The target is a CBS domain-containing protein from Pseudonocardia, and the sequence used here may represent just one domain of it. The binder, a nanobody, sits on a site made largely of loops, with contributions from strands and helices. This surface mixes acidic and polar side chains with small hydrophobic patches.

Target sequence: MATTTERPAPDDPVRRILRAPVASIPAERSAREVAEELVADEVGAVLVDGSHGPVGIVSERDVVTALATGSDLDRLQAADLMSTELVWADPDDGIGDVARRMREANVRHMPVRGTSGAVAGIVSVRDVLDVLAAPAD

Starting nanobody sequence: EVQLVESGGGLVQPGRSLTLSCAASGFTYPIPLMGWYRQAPGKQRELVAAIVNGGTAYADSVKGRFTISRDNAKNSIYLQMNSLRPEDTALYYCAAKDRPNPKKRYWGQGTQVTVSS

In silico complex, binder last:
């Protein structure tokens, strides 16, 4: 009973629902290795490593699209698949505001900033919808 | 018309350095990714280095030896290759990712780097 208010609400900070530790992969790994990482970590997206933080993001949708368009997943590399225009959230951003930004930017995943240039985690549209669609008690 | 033109390849001895250049023309928008790939005889083309807005990534085999850089005013990228080894012998290609169609990639014709003792 003292803990029943711990379920996140739409105006709570996104740090409440981000996924950590962040899944990431080196840029030269194959699309098949990206798929394996997505499955192993049970995540919808991975970040692509750069020298000073992530340089891109690859989603399940990106891998499926590559397969559907006839790409050889053993030759295609993470850098080839990745989106390079990352849409970032700050950890104190409201969950509802993050949802709006996902819709406006047409993205399903947003990395969340951590301290000193680190990545705190990734939030997905599914994580956000779980909050927004939760029954009122 | 989009073009990528590489230059700077050549024959060098092990341990020496080379700088590759790639000039991009015909783009009417900021290029989201440019990079260097290489292909040795009988091998698959592999990523060497990539540069995006504010970030770089390198293949493990070249980290610490190769440096990618970009000059936005000239719409060019460079690859500084230090401590060259015979294993770096390959045809080096410049690549640029299309922004309107992110699945499309433009390729240069390649510049040969041969490292031979």
């Amino acid at each position: 009973m003292a803990t029943t208010t711990e379920r996140p609400a739409p105006d709570d900070p996104v740090r409440r629902i981000l996924r950590a530790p962040v899944a990431s992969i080196p840029a030269e790994r194959s699309a098949r290795e990206v798929a394996e990482e997505l499955v192993a970590d049970e995540v919808g997206a991975v970040l692509v490593d750069g020298s000073h933080g992530p340089v891109g993001i690859v989603s399940e949708r990106d891998v499926v699209t590559a397969l559907a368009t006839g790409s050889d997943l053993d030759r295609l590399q993470a850098a080839d698949l990745m989106s390079t225009e990352l849409v970032w959230a700050d950890p104190d951003d409201g969950i509802g505001d993050v949802a709006r930004r996902m819709r406006e930017a047409n993205v399903r995943h947003m990395p969340v900033r951590g301290t000193s240039g680190a990545v705190a985690g990734i939030v997905s549209v599914r994580d956000v919808l779980d909050v927004l669609a939760a029954p009122a008690d | 018309e989009v073009q990528l033109v590489e230059s700077g390849g050549g024959l060098v001895q092990p341990g020496r350095s080379l700088t590759l250049s790639c000039a991009a023309s015909g783009f009417t928008y900021p290029i989201p990714l440019m990079g260097w790939y290489r292909q040795a005889p009988g091998k698959q083309r592999e990523l060497v280095a990539a540069i995006v807005n504010g970030g770089t990534a390198y293949a493990d085999s070249v980290k610490g030896r190769f440096t990618i850089s970009r000059d936005n005013a000239k719409n060019s990228i460079y690859l500084q290759m230090n401590s060259l080894r015979p294993e770096d012998t390959a045809l080096y290609y410049c690549a640029a990712k299309d922004r309107p169609n992110p699945k499309k990639r433009y390729w240069g014709q390649g510049t040969q780097v041969t490292v031979s003792s």

Residues are numbered sequentially along each chain, without an antibody numbering scheme. All structures and binding outcomes are computed predictions, and none has been measured.

## Variant 1: L33V

In the binder's CDR1, Leu33 rests against target Thr84, and L33V shortens it. The predicted outcome is a loss of affinity, so the starting sequence remains the working design. The variant has no reliably modelled pose. Valine, which branches close to the backbone, may reach Thr84 poorly while offering no polar interaction in exchange.

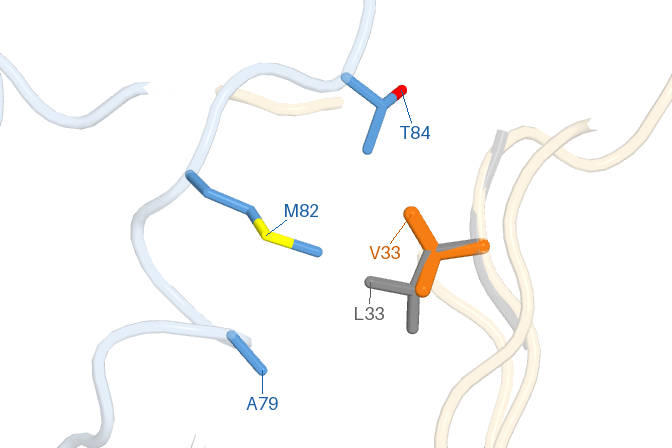
L33V beside target Ala79, Met82 and Thr84, with the old side chain in gray, the new one in orange and target residues in blue. The close-ups each come from a single predicted structure, whose polar contacts are dashed; the text follows the consensus of the predictions, so the two can differ.

## Variant 2: G55R

Gly55 in CDR2 only grazes target Val55, and G55R gives it a long, charged side chain. The variant's predicted affinity sinks below that of the working design. Its placement is uncertain, but arginine may need more room than is available, or the loop may depend on glycine's flexibility.

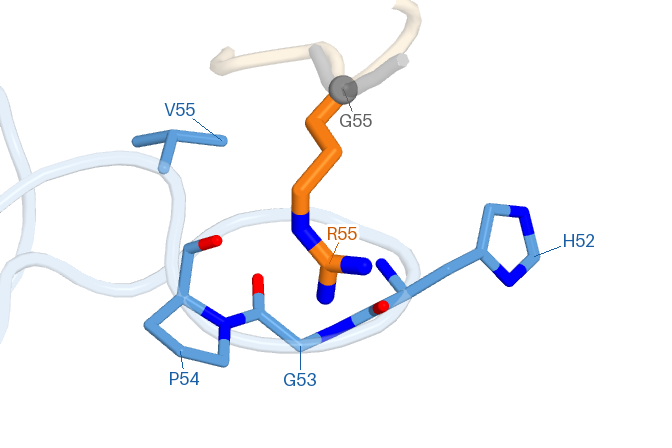
G55R laid onto the working design's pose, near target His52, Pro54 and Val55.

## Variant 3: A57Q+K97L

This variant changes CDR2 Ala57, which brushes target Ala27, Asp49, Gly50 and Val55, and CDR3 Lys97, which hydrogen-bonds to the target backbone at Asp80 and Met82. Per the model, A57Q+K97L probably lowers affinity. No dependable pose emerges. Glutamine may be crowded, and leucine's side chain cannot donate hydrogen bonds, but the effects cannot be separated here.

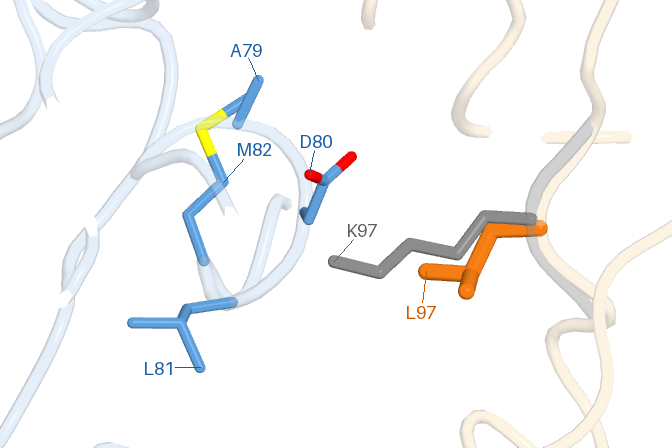
K97L laid onto the working design's pose, near target Ala79, Asp80 and Met82.

## Variant 4: R105N

Arg105 in CDR3 lies against target Asp80 and forms a salt bridge with it. For R105N, the prediction is a loss of affinity. The complex cannot be modelled with confidence, although a short, neutral asparagine would presumably lack both the reach and the charge that suit Asp80.

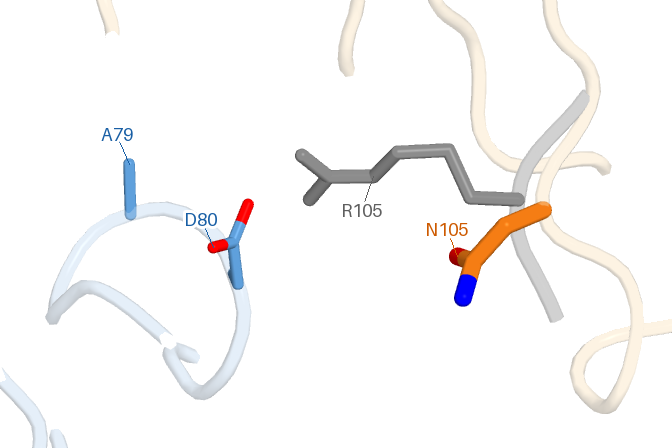
R105N laid onto the working design's pose, near target Ala79 and Asp80.

## Variant 5: V52T

Val52 in CDR2 contacts target Val55 and Thr84, and V52T exchanges one of its methyl groups for a hydroxyl. Predicted affinity rises far above that of the working design, and V52T is carried forward.

Thr52 keeps the contact with Thr84 but no longer packs against Val55. A more polar residue of similar shape may suit the surroundings of Thr84, yet Thr52 shows no hydrogen bond to the target, and its contacts do not explain so large a gain.

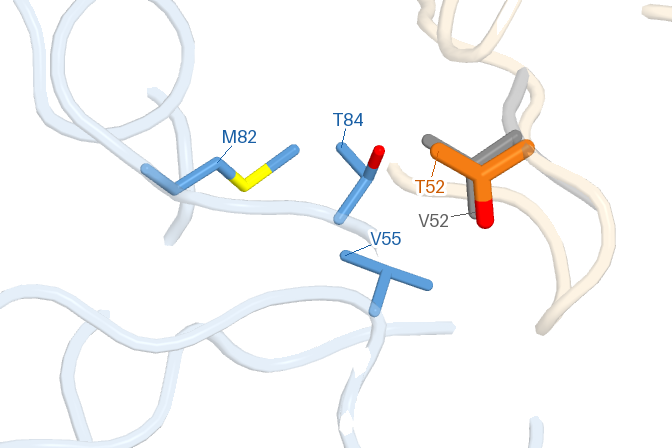
V52T beside target Val55, Met82 and Thr84.

## Variant 6: K97I

In the new working design, binder Lys97 hydrogen-bonds to the backbone of target Met82. Per the model, K97I probably lowers affinity sharply, and no trustworthy pose results. The likely reason is that a hydrocarbon side chain leaves the target's backbone carbonyl without its donor.

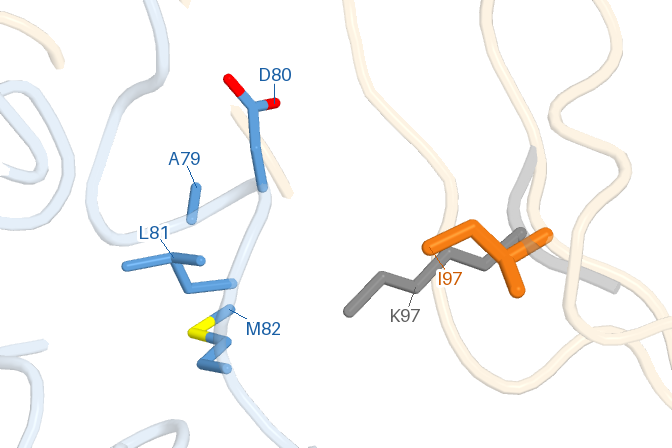
K97I laid onto the working design's pose, near target Ala79, Asp80 and Met82.

## Variant 7: K103N

Lys103 in CDR3 leans on target Thr65. For K103N, the predicted outcome is a large loss of affinity. Asn103 scarcely reaches Thr65, and CDR1 changes too: Pro32 loses its backbone hydrogen bond to target Thr84, while Leu33 trades Thr84 for Met82. Lysine's length or charge may therefore help seat the binder as a whole.

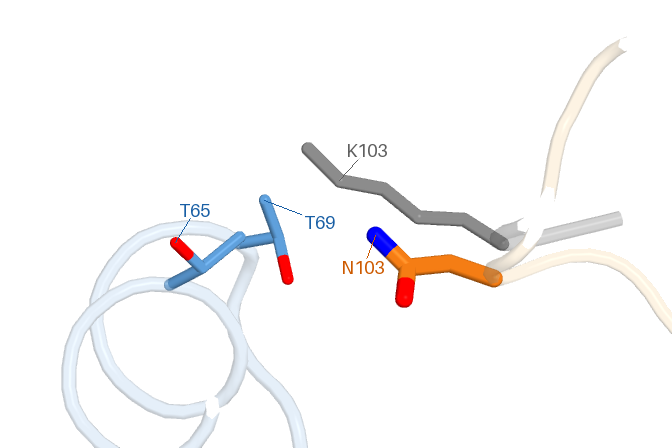
K103N beside target Thr65 and Thr69.

## Variant 8: P32R+T56Y

The backbone of CDR1 Pro32 bonds to target Thr84, while CDR2 Thr56 holds target Ser51 through backbone-to-backbone and side-chain hydrogen bonds. The P32R+T56Y variant's computed affinity falls far below that of the working design. No reliable pose is found. Either larger side chain could disturb these bonds, so neither can be blamed alone.

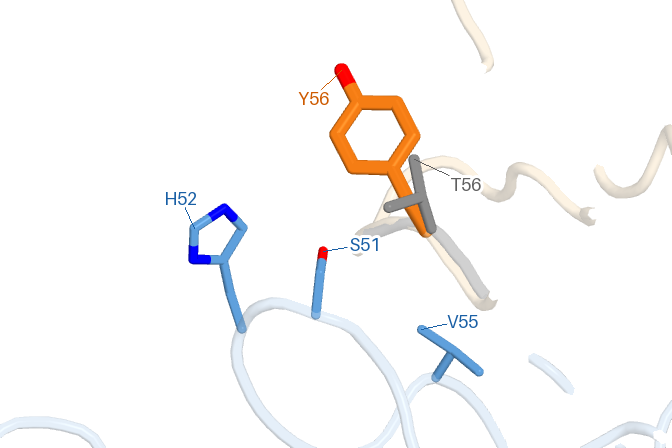
T56Y beside target Ser51, His52 and Val55.

## Variant 9: A57I

Binder Ala57 makes only glancing contact with target Ala27, Asp49, Gly50 and Val55, and A57I adds hydrophobic bulk there. The model predicts much lower affinity and cannot place the variant with confidence. Light contact with several neighbours may signal a space that alanine already nearly fills.

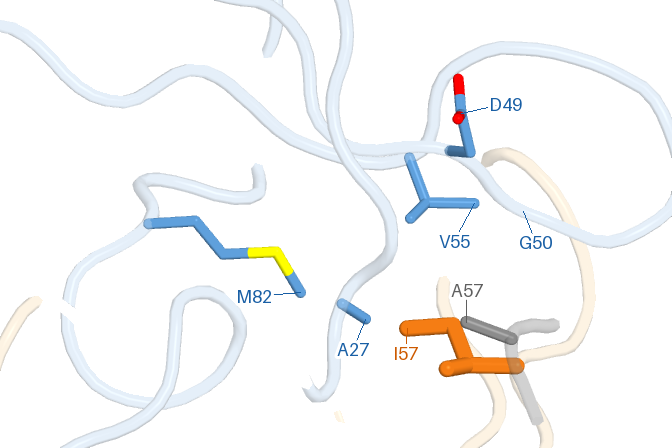
A57I among target Ala27, Asp49, Gly50 and Val55.

## Variant 10: R105S

Binder Arg105 now bonds to the backbone of target Ala79 and Asp80, besides its packing and salt bridge with Asp80. The predicted outcome of R105S is a loss of affinity.

Ser105 makes no lasting contact, and binder Pro32 loses its bond to Thr84. Binder Lys97 takes up a salt bridge with Asp80, while Leu33 and Lys103 gain contacts with target Met82 and Thr69, respectively. These adjustments apparently cannot replace the arginine.

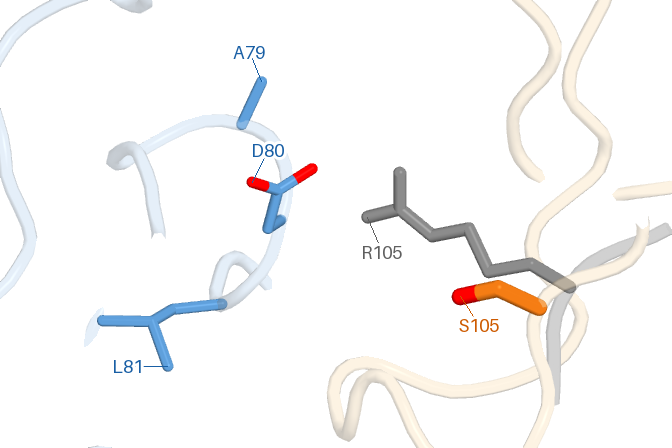
R105S beside target Ala79, Asp80 and Leu81.

## Variant 11: T56I

Binder Thr56 engages target Ser51 with both its backbone and its hydroxyl, and T56I removes the hydroxyl. Predicted affinity stays about level with that of the working design, which keeps threonine. Ile56 preserves the backbone pairing, and its backbone makes a further bond to Ser51. This suggests that the main chain does most of the work here.

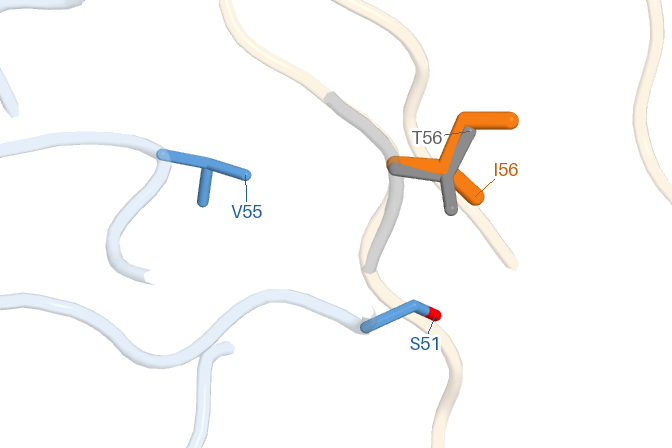
T56I beside target Ser51 and Val55.

## Variant 12: T56W

T56W replaces the same threonine, the partner of target Ser51, with a large aromatic residue. Per the model, it probably lowers affinity a great deal. Trp56 retains hydrogen bonds to Ser51 and adds packing against target Ser51 and His52, but binder Pro32 loses its bond to Thr84. The local contacts do not explain the loss, though accommodating the ring may shift the binder unfavorably.

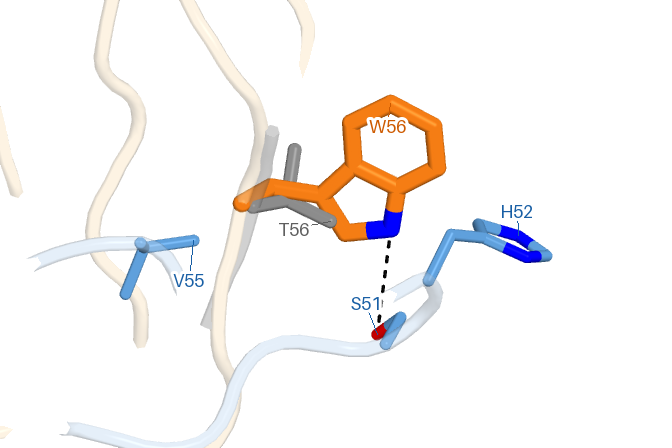
T56W beside target Ser51, His52 and Val55.

## Variant 13: L33D

L33D puts a carboxylate where binder Leu33 rests against target Thr84. The predicted outcome is a gain of affinity, and L33D joins V52T in the working design.

Asp33 keeps the packing and adds a hydrogen bond to Thr84. Elsewhere in the binder, the Thr56 backbone gains a bond to target Ser51, and Lys97 bonds to the backbone of target Ala79, although Pro32 loses its bond to Thr84. Aspartate probably helps by engaging the threonine hydroxyl, which neither leucine nor valine can do.

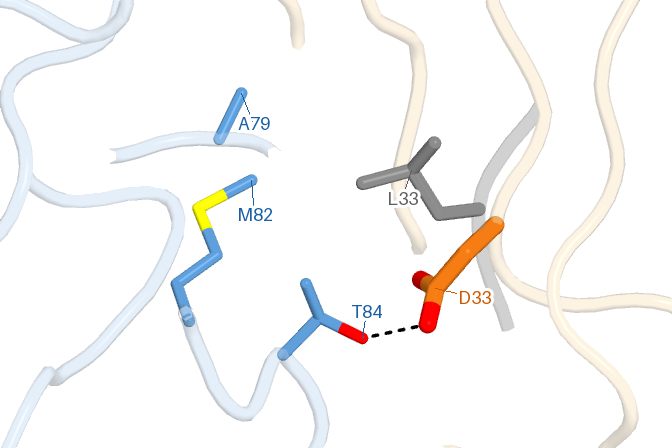
L33D beside target Ala79, Met82 and Thr84.

## Variant 14: A57I

With Asp33 in place, binder Ala57 still just brushes target Ala27, Asp49, Gly50 and Val55. In this background, the A57I variant's predicted affinity drops far below that of the working design.

Ile57 packs against Ala27 and Val55, and binder Arg105 gains a bond to the backbone of target Ala79. However, framework Leu47 loses its packing with target Glu28, and framework Asp60 loses its backbone bond to the same residue. The extra bulk seems to gain local contact by prying the neighbouring framework away.

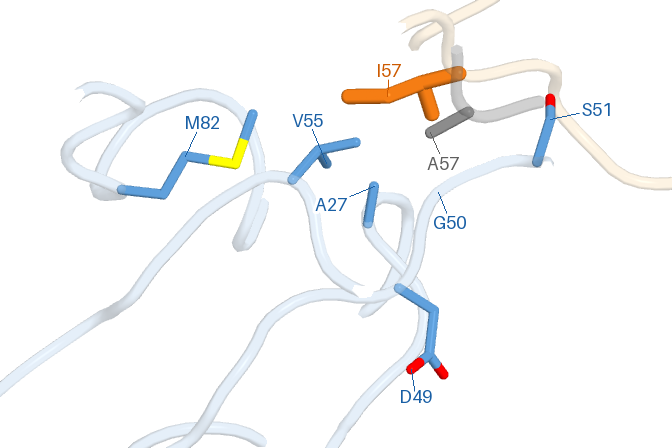
A57I among target Ala27, Asp49, Gly50, Ser51 and Val55.

## Variant 15: P32I+K97R

Binder Pro32 now only skims target Glu85, and Lys97 bonds to the target backbone at Ala79 and Met82. Per the model, P32I+K97R probably boosts affinity, and both mutations are kept.

Ile32 packs against Glu85, while Arg97 retains the bond to Met82. Binder Arg105 takes over bonding to the Ala79 backbone and loses its packing against Asp80, though the salt bridge stays. Added CDR1 contact together with a preserved CDR3 donor could explain the gain, but neither mutation is tested alone.

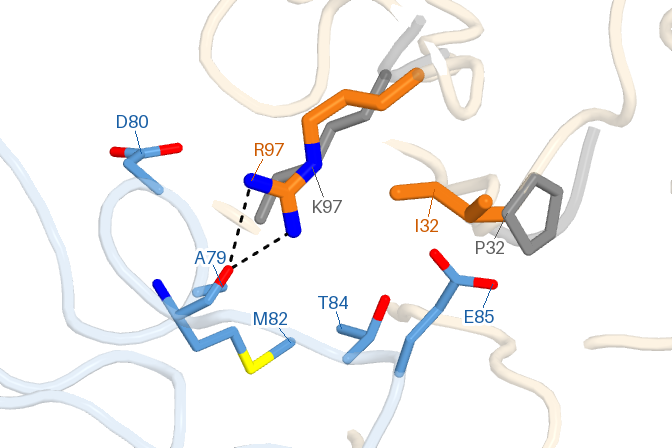
P32I+K97R beside target Ala79, Asp80, Met82, Thr84 and Glu85.

## What the target asks of a binder

The best design overall carries P32I+L33D+V52T+K97R. Its interface is modelled with confidence, and its predicted affinity is far above that of the start.

Final nanobody sequence: EVQLVESGGGLVQPGRSLTLSCAASGFTYPIIDMGWYRQAPGKQRELVAAITNGGTAYADSVKGRFTISRDNAKNSIYLQMNSLRPEDTALYYCAARDRPNPKKRYWGQGTQVTVSS

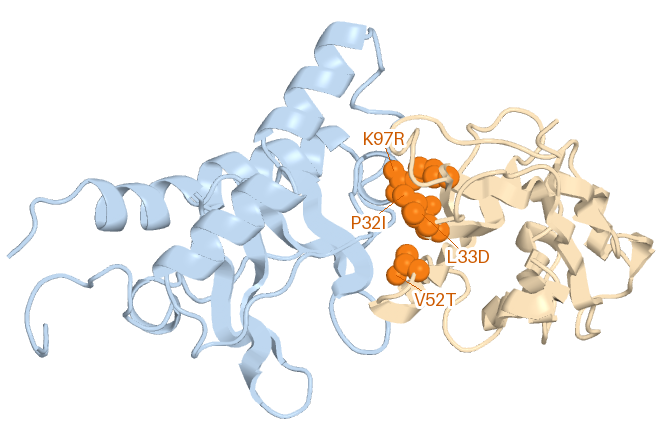
The whole final complex, with the target in pale blue, the binder in pale orange and the side chains of P32I+L33D+V52T+K97R as orange spheres.

The predictions favor compact polar residues around target Thr84, namely aspartate at binder position 33 and threonine at 52, with Ile32 accommodated against nearby Glu85. In CDR3 they favor long, positively charged side chains. Lysine or arginine at 97 bonds to the backbone of target Met82, while binder Arg99, Lys103 and Arg105 pair with target Glu85, Asp62 and Asp80, respectively, in the final model.

The framework completes the interface, with Tyr37 bonding to target Asp80, Gln44 meeting Arg75, and Leu47 and Asp60 engaging the region around Glu28. These binder positions, like Arg99, are never varied, so their preferences remain untested.

In CDR2, the predictions favor glycine at 55, alanine at 57, and threonine or isoleucine at 56, where the backbone pairs with target Ser51. They argue against aromatic residues at 56, added bulk at 55 or 57, valine at 33, aliphatic residues at 97, and short, neutral replacements for the basic residues at 103 and 105.